Researcher: The target is sulfurtransferase complex subunit TusB from Neiella: MSSVSDRPIALLYVIRDEISGNWLDLVTEDDVIVLVENGVYRQQSQLPPISRIYALTSDCSARSVEPRAQIIDHGQWVDLSLRCQHIIRI

The starting binder is a nanobody, numbered sequentially along its chain: QVQLVESGGGLVQAGGSLRLSCAASRRTSGLIVMAWFRQAPGKEREFVAKIIWGTGRTTYGDSVKGRFTISRDNAEYLVYLQMDSLKPEDTAVYYCAAIVGDLSSLDPDDGKYWGQGTQVTVSS

Predicted complex (target, then binder):
Amino acid sequence: MSSVSDRPIALLYVIRDEISGNWLDLVTEDDVIVLVENGVYRQQSQLPPISRIYALTSDCSARSVEPRAQIIDHGQWVDLSLRCQHIIRI
Amino acid sequence: QVQLVESGGGLVQAGGSLRLSCAASRRTSGLIVMAWFRQAPGKEREFVAKIIWGTGRTTYGDSVKGRFTISRDNAEYLVYLQMDSLKPEDTAVYYCAAIVGDLSSLDPDDGKYWGQGTQVTVSS
């Protein structure tokens, strides 16, 4: 399992939706995206051009989605959540 | 429903300064982020700056770092964009944006909001 970045996190975007897109235009390099549930399907299309995009490994496996983003487990997701300024859920 | 109203745009000479303001039409206890974007004719909309409302943390687009400053008046639900050392390439319509509440919520006041925009023109 790859290690997650330890740089400060402004916003943590928890993305469960594979369809909506215009919410992500506020995403900047200080932010982190975590793809969970159906959000993991977004790896098959265009993602925002930031360096810290993660996908939950269990949700990728459950949906037979080949990870293109760096994979994380639930413990790493908790770590990211505790380090951010605010969580935005989509 | 929340309305965002921008003001402060206008014509200014290169090297000059301008201050934009954005006000919410009413108090919003669920305000999470306020931001500025801009769009020049024939170009895609560009991120300019954002501020996390609760903490005051700011982030800037690369093209404006060091020249523009986003700030807030927390009590009045106002956000500002101070634009210094203006260049002709800063000419654009500037839009205020906000995220209110939880984007997964059914509350009709929750969501992402845009202002109508204010024109900034920087002459050489």

Modeller: All structures and binding changes here come from a model's predictions of each variant's interface, not from measurements.

Researcher: The first round changes binder lysine 112 to leucine, in CDR3. The lysine lies against target Trp23 and Leu26, forms a salt bridge with Asp25 and hydrogen-bonds to the Asn22 backbone. Is this variant predicted to bind more strongly than the starting design?

Modeller: Yes, more strongly, so it becomes the reference, the best design so far and the base for further replacements. Leucine gives up both polar bonds and rests against target Asn22, Trp23 and Leu26. This partly greasy patch probably rewards a nonpolar side chain more than a charge pair.

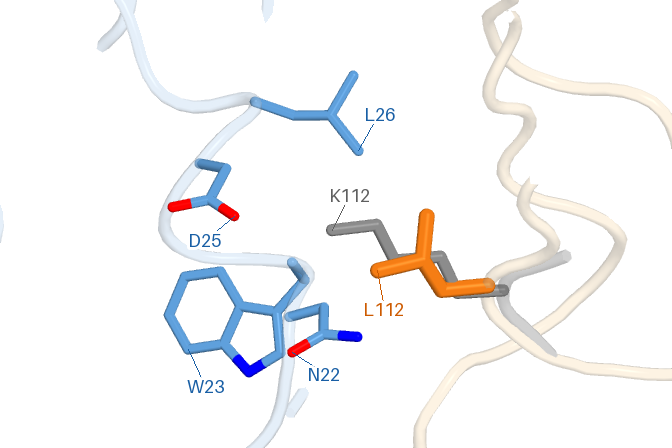
Lysine 112 to leucine, with the old side chain gray, the new one orange, and target Asn22, Trp23, Asp25 and Leu26 blue. The close-ups each come from a single predicted structure, whose polar contacts are dashed; the discussion ignores those that don't recur across predictions.

Researcher: In CDR2, binder Thr59 touches target Thr28 and Asp30, hydrogen-bonding to the latter. Does changing threonine 59 to glutamine reduce predicted affinity?

Modeller: Yes, it reduces it, and threonine stays. Glutamine still touches target Asp30, but its hydrogen bond goes to Thr28, and binder Thr55 and Arg57 lose contacts. The longer side chain may fit this edge of the interface less well.

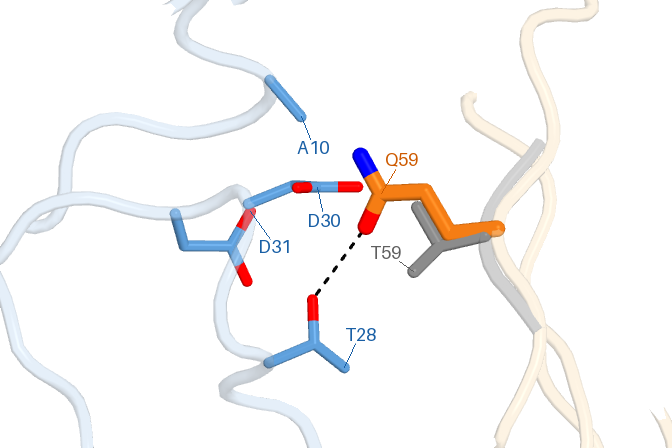
Threonine 59 to glutamine, with target Ala10, Thr28, Asp30 and Asp31.

Researcher: Binder Asp110, in CDR3, has no consistent contact with the target. Weaker or stronger in the model: aspartate 110 to histidine?

Modeller: Much stronger, and this becomes the reference. Histidine settles against target Trp23. Binder Ala97 also gains contact with target Leu26, and binder Ile99 and Asp102 with target Ile88, although binder Arg57 loses its hold on target Ala10 and Asp30. The ring probably suits the tryptophan and helps seat the whole loop.

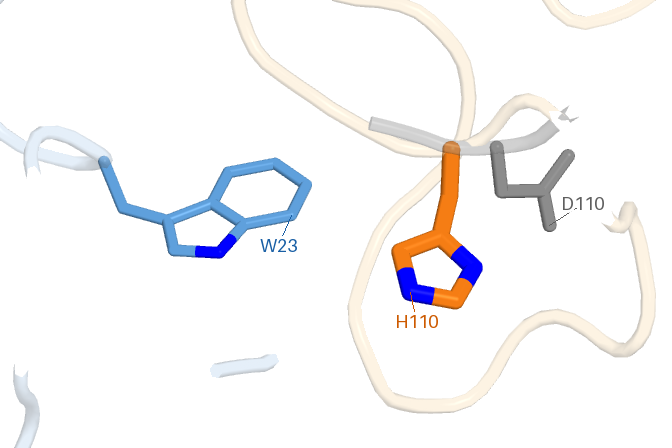
Aspartate 110 to histidine, with target Trp23.

Researcher: Next door, binder Gly111 only grazes target Trp23. Is the glycine 111 to valine variant a stronger predicted binder than the reference?

Modeller: No, far weaker. Valine makes no more contact with the tryptophan, while binder Ala97 parts from target Leu26 and binder Asp102 from target Ile88. The loop may need a backbone shape or a close fit that only glycine readily allows.

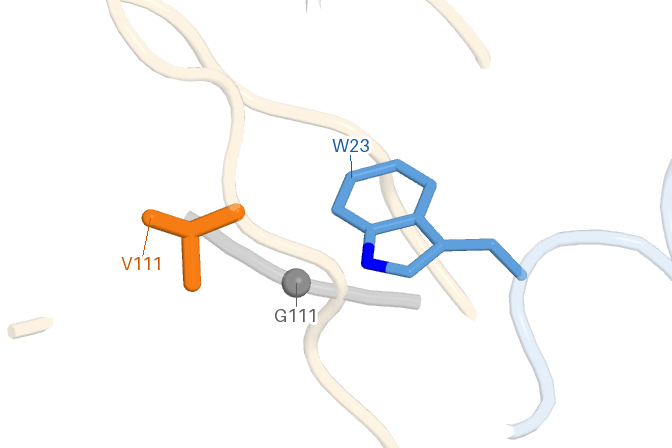
Glycine 111 to valine, with target Trp23.

Researcher: Binder Gly101, also in CDR3, just brushes target Trp23. Does changing glycine 101 to isoleucine lower the computed affinity?

Modeller: Yes, it lowers it. Isoleucine finds no lasting partner, and binder Ile32 and Asp102 both lose contact with target Ile88. A branched side chain here probably disturbs the loop without burying any useful surface.

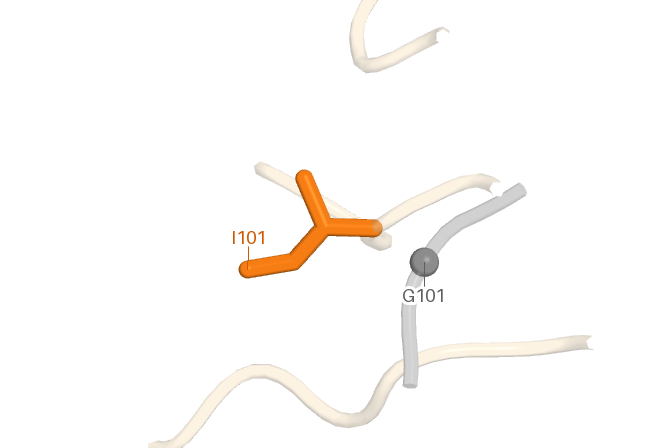
Glycine 101 to isoleucine, with no target residue near enough to draw.

Researcher: In CDR1, binder Ile32 leans on target His86 and Ile88. Is predicted binding weaker or stronger with isoleucine 32 to glutamine?

Modeller: Weaker. Glutamine still touches target Ile88 and adds a hydrogen bond to His86. However, hydrogen bonds disappear between binder Thr55 and target Gln85, and between binder Asp102 and the target Arg89 backbone. Nonpolar packing seems to suit this strand better than the new polar bond.

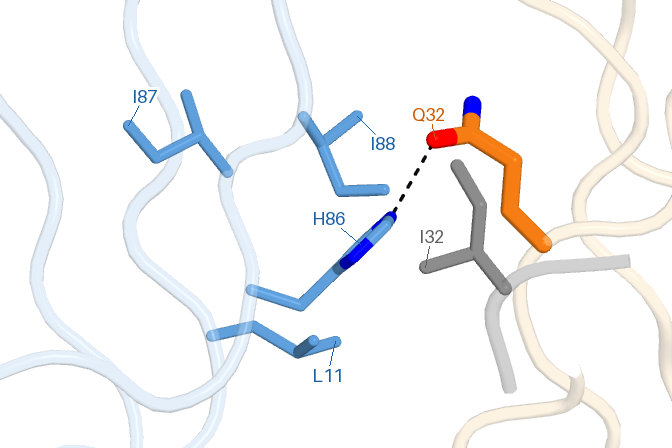
Isoleucine 32 to glutamine, with target Leu11, His86, Ile87 and Ile88.

Researcher: Binder Leu112 now touches target Asn22, Trp23, Asp25 and Leu26. Is the leucine 112 to methionine variant expected to bind more strongly than the reference?

Modeller: No, about equally, so leucine stays. Methionine keeps only target Asn22 and Leu26, while binder Trp114 picks up target Asp25. Nonpolar character may matter more here than exact shape.

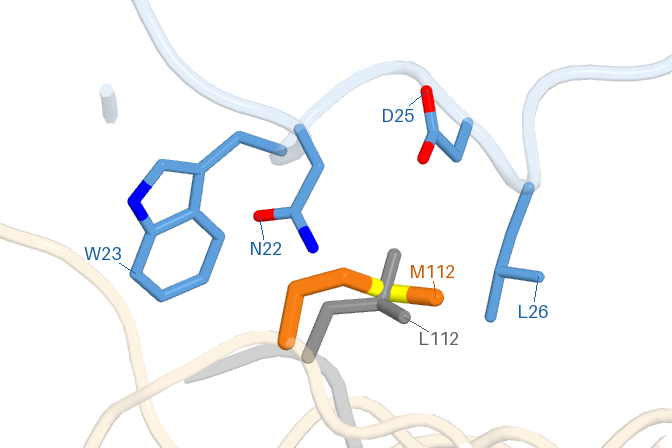
Leucine 112 to methionine, with target Asn22, Trp23, Asp25 and Leu26.

Researcher: In the reference, binder Arg57 of CDR2 touches only target Gln85. Does changing arginine 57 to tryptophan reduce modelled affinity?

Modeller: No, it raises it, and the replacement joins Leu112 and His110 in the reference. Tryptophan covers target Ala10 as well as Gln85. With the arginine's salt bridge already gone, a broad ring probably makes better use of this surface than a flexible, charged chain.

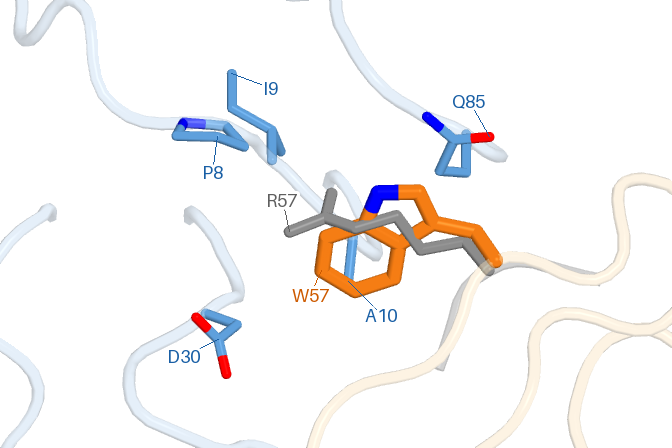
Arginine 57 to tryptophan, with target Pro8, Ile9, Ala10, Asp30 and Gln85.

Researcher: Binder Asp109, in CDR3, has no regular partner on the target. Weaker or stronger by prediction: aspartate 109 to glycine?

Modeller: Weaker. Glycine has no partner either, so direct contacts don't explain it. Binder Ile99 loses target Trp23, and binder Asp102 loses target Ile88 and its bond to the Arg89 backbone. Added flexibility may loosen the loop.

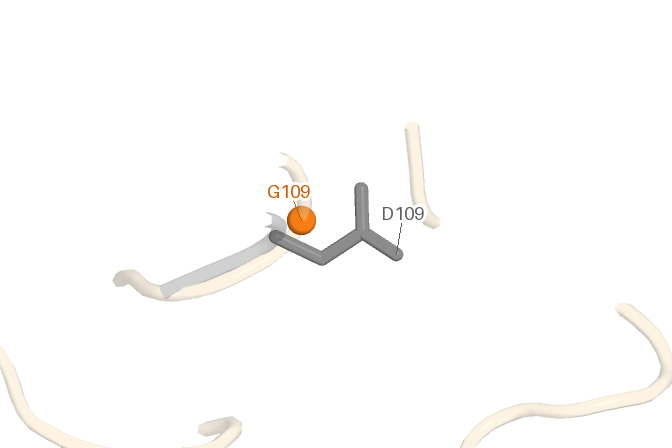
Aspartate 109 to glycine, with no target residue close enough to show.

Researcher: Binder Gly111 still skims target Trp23. With binder Trp57 now in place, is the glycine 111 to valine variant predicted to bind more strongly than the reference?

Modeller: No, far more weakly again. Valine hardly meets the tryptophan, and binder Ala97, Ile99 and Asp102 each lose a contact. Gains in CDR2 and the framework apparently cannot offset a poorly seated CDR3.

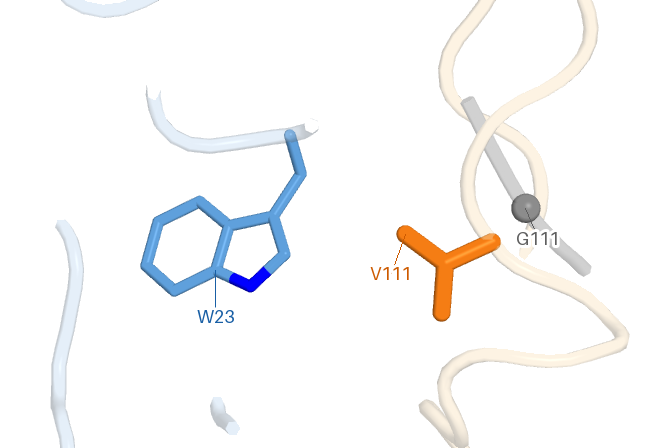
Glycine 111 to valine, shown beside target Trp23.

Researcher: Binder Leu103, in CDR3, rests against target Trp23 and Ile90, and its backbone hydrogen-bonds to that of target Arg89. Does changing leucine 103 to lysine reduce expected affinity?

Modeller: No, it leaves it about as is, and the reference keeps leucine. Lysine preserves all those contacts and adds a hydrogen bond to target Ser20. Its hydrocarbon stem probably substitutes for leucine, while the extra bond may gain little in competition with water.

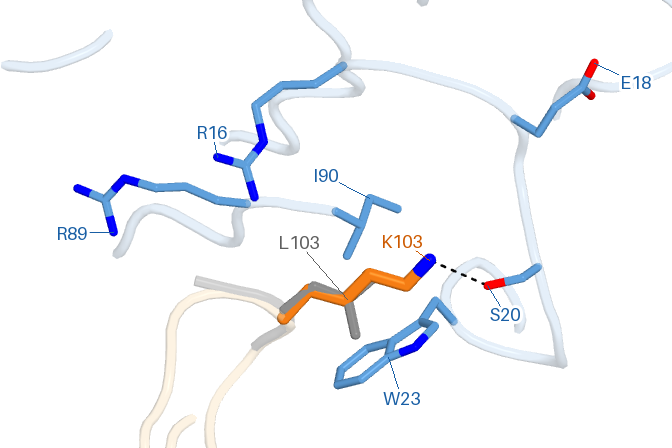
Leucine 103 to lysine, with target residues including Ser20, Trp23, Arg89 and Ile90.

Researcher: Binder Ile99, in CDR3, sits among target Trp23, Leu26 and Ile88. Weaker or stronger in the model: isoleucine 99 to tryptophan?

Modeller: Much weaker. Tryptophan reaches the same residues, but binder Ala97 loses target Leu26, and binder Asp102 loses target Ile88 and its bond to the Arg89 backbone. The larger ring probably overfills the space and props its neighbours away.

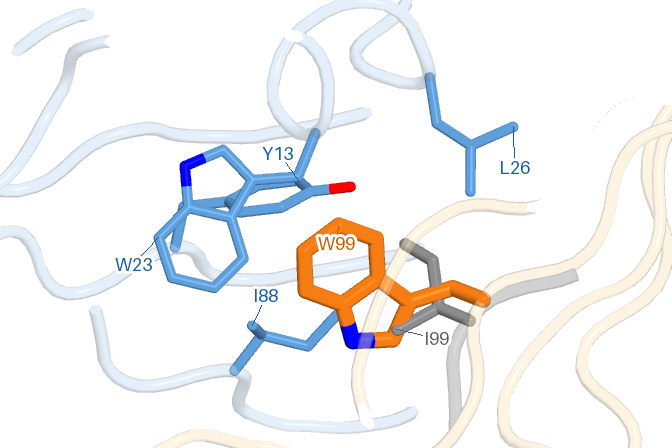
Isoleucine 99 to tryptophan, with target Tyr13, Trp23, Leu26 and Ile88.

Researcher: Binder Asp102, in CDR3, lies along target Ile88 and Arg89 and hydrogen-bonds to the latter's backbone. Is the aspartate 102 to isoleucine variant a stronger predicted binder than the reference?

Modeller: No, weaker. Isoleucine makes no stable contact, and target Arg89 also loses its backbone bond with binder Leu103 and its contact with binder Ser104. Aspartate seems to pin this stretch to the target strand through a hydrogen bond that a hydrocarbon side chain cannot form.

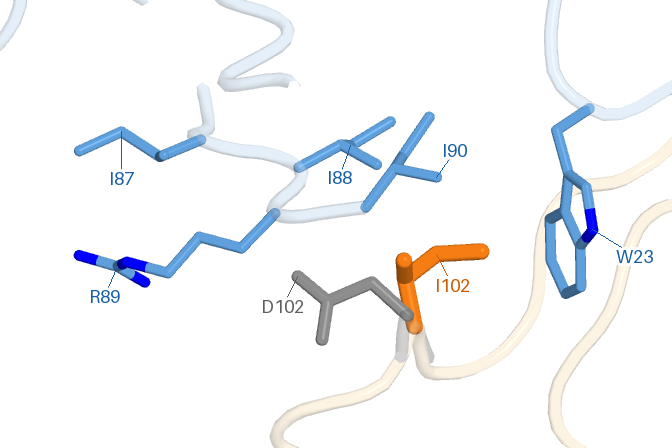
Aspartate 102 to isoleucine, with target Trp23, Ile87, Ile88, Arg89 and Ile90.

Researcher: Does changing binder glycine 111 to leucine, where the glycine scarcely reaches target Trp23, reduce computed affinity?

Modeller: Yes, it reduces it greatly. Leucine has no steady hold on the target, and binder Ala97, Ile99 and Asp102 each shed a contact. As with valine, the side chain appears to distort the loop, despite being chemically suited to the greasy patch nearby.

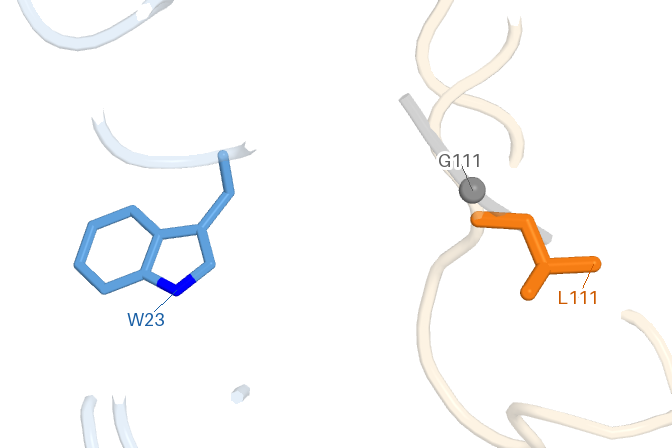
Glycine 111 to leucine, with target Trp23.

Researcher: At that same glancing contact with target Trp23, is the binder predicted to be weaker or stronger with glycine 111 to lysine?

Modeller: Weaker. Lysine only brushes the tryptophan, and the binder shifts on the target. Binder Ala97 and Asp102 lose contacts, including the hydrogen bond to target Arg89. Since charged and nonpolar replacements both fall short, losing glycine is the likely cause.

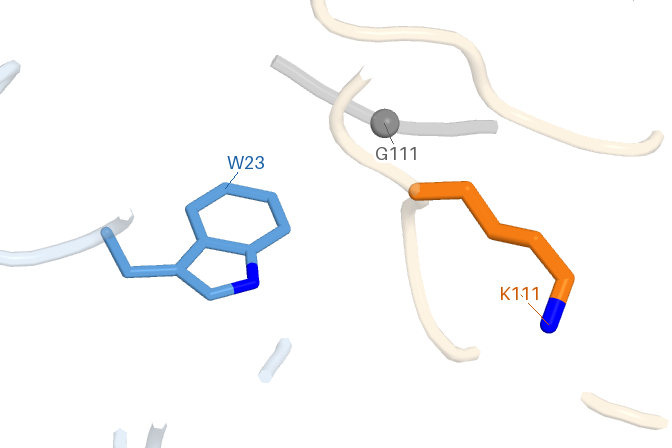
Glycine 111 to lysine, with target Trp23.

Researcher: Binder His110 lies against target Trp23. Is the histidine 110 to lysine variant expected to bind more strongly than the reference?

Modeller: No, far more weakly. Lysine keeps no regular contact, and binder Ala97, Ile99 and Asp102 lose packing too. With both aspartate and lysine well behind histidine, its advantage probably comes from the ring's fit, beyond simply removing a negative charge.

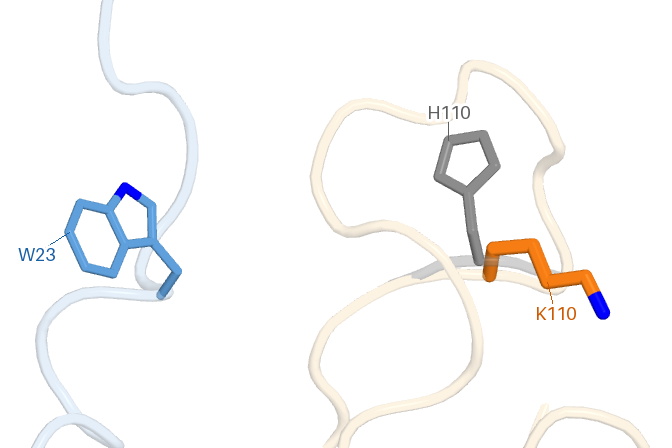
Histidine 110 to lysine, with target Trp23.

Researcher: Changing binder glycine 111 to alanine adds a methyl group where the glycine just meets target Trp23. Does it reduce predicted affinity?

Modeller: Yes, it reduces it. Contact with the tryptophan stays marginal, the binder changes position, and its Ala97 and Asp102 lose the same contacts as with lysine here. That even a methyl is costly suggests a strict demand on backbone shape or space.

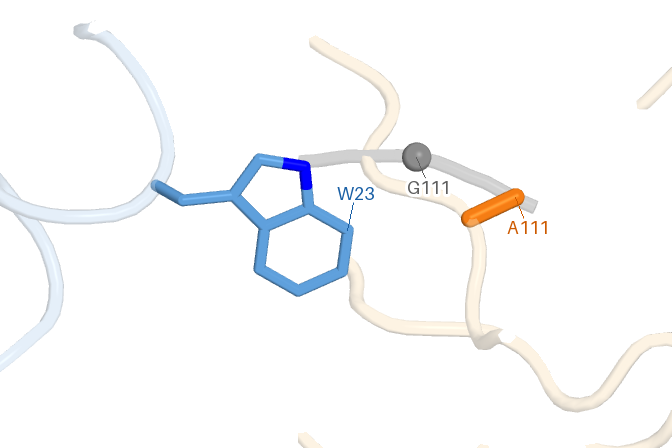
Glycine 111 to alanine, with target Trp23.

Researcher: Again at that faint contact with target Trp23, is modelled binding weaker or stronger with binder glycine 111 to aspartate?

Modeller: Much weaker. The new aspartate has no consistent partner. Binder His110 gains target Ile88, but binder Asp102 lets go of target Ile88 and Arg89, hydrogen bond included. This again points to a loop that depends on glycine.

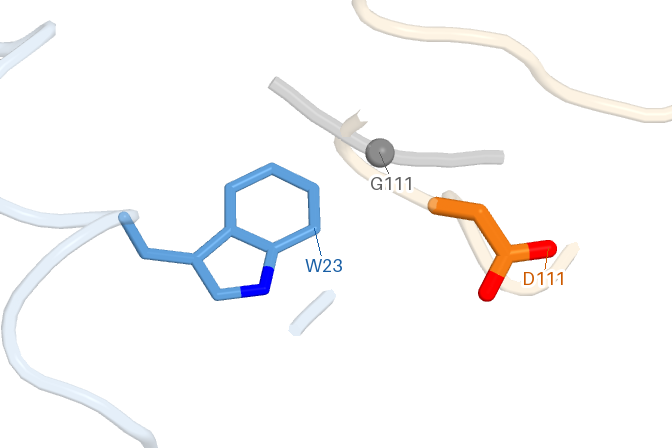
Glycine 111 to aspartate, with target Trp23.

Researcher: Binder Leu112 spans target Asn22, Trp23, Asp25 and Leu26. Is the leucine 112 to glutamine variant a stronger predicted binder than the reference?

Modeller: No, weaker. Like the original lysine, glutamine hydrogen-bonds to the target Asn22 backbone and touches Trp23 and Leu26. Binder Ile99 and Asp102 lose contacts. Taken together, leucine, methionine, lysine and glutamine suggest that this site prefers a side chain with a nonpolar tip.

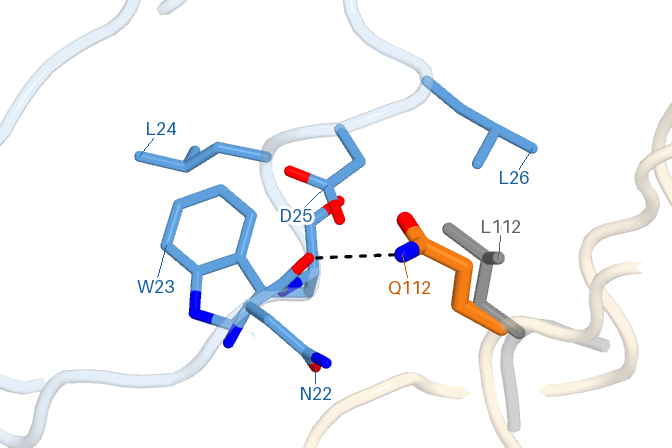
Leucine 112 to glutamine, with target Asn22, Trp23, Leu24, Asp25 and Leu26.

Researcher: Which design comes out best overall?

Modeller: The one combining lysine 112 to leucine, aspartate 110 to histidine and arginine 57 to tryptophan. It is predicted to bind far more strongly than the start, and its interface is modelled with confidence.

Its sequence is: QVQLVESGGGLVQAGGSLRLSCAASRRTSGLIVMAWFRQAPGKEREFVAKIIWGTGWTTYGDSVKGRFTISRDNAEYLVYLQMDSLKPEDTAVYYCAAIVGDLSSLDPDHGLYWGQGTQVTVSS

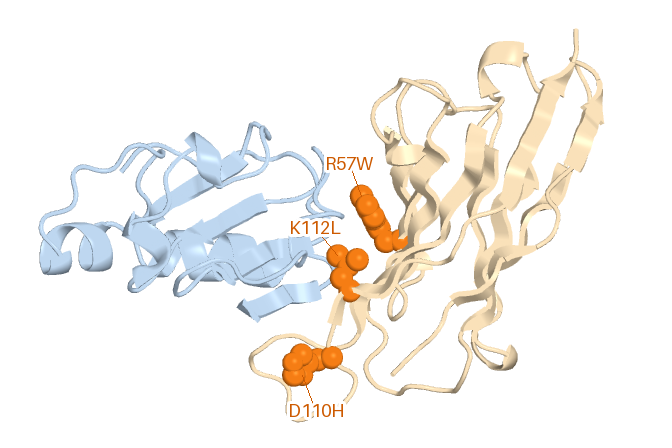
The whole final complex, with the target pale blue, the binder pale orange and the side chains that differ from the start as orange spheres.

Researcher: What does this target want from a binder?

Modeller: The predictions favor a CDR3 fitted closely over target Trp23, Leu26 and Ile88. On the binder, that means a histidine ring at 110, a nonpolar leucine or methionine at 112, and a moderately sized isoleucine at 99. Binder Asp102 and the backbone at 103 hydrogen-bond to the target Arg89 backbone, with leucine or lysine serving about equally at 103.

Outside CDR3, they favor nonpolar binder Ile32 against target His86 and Ile88, aromatic binder Trp57 over target Ala10 and Gln85, and short, polar binder Thr59 beside target Asp30. Binder Lys50 retains a salt bridge with target Asp31, though no round tests it.

They disfavor a bulky ring at binder position 99, charged side chains at 110, and trading nonpolar packing for a hydrogen bond at 32 or 112. They also favor leaving binder Gly101, Asp109 and above all Gly111 alone: these hardly touch the target, but probably shape the loop that does.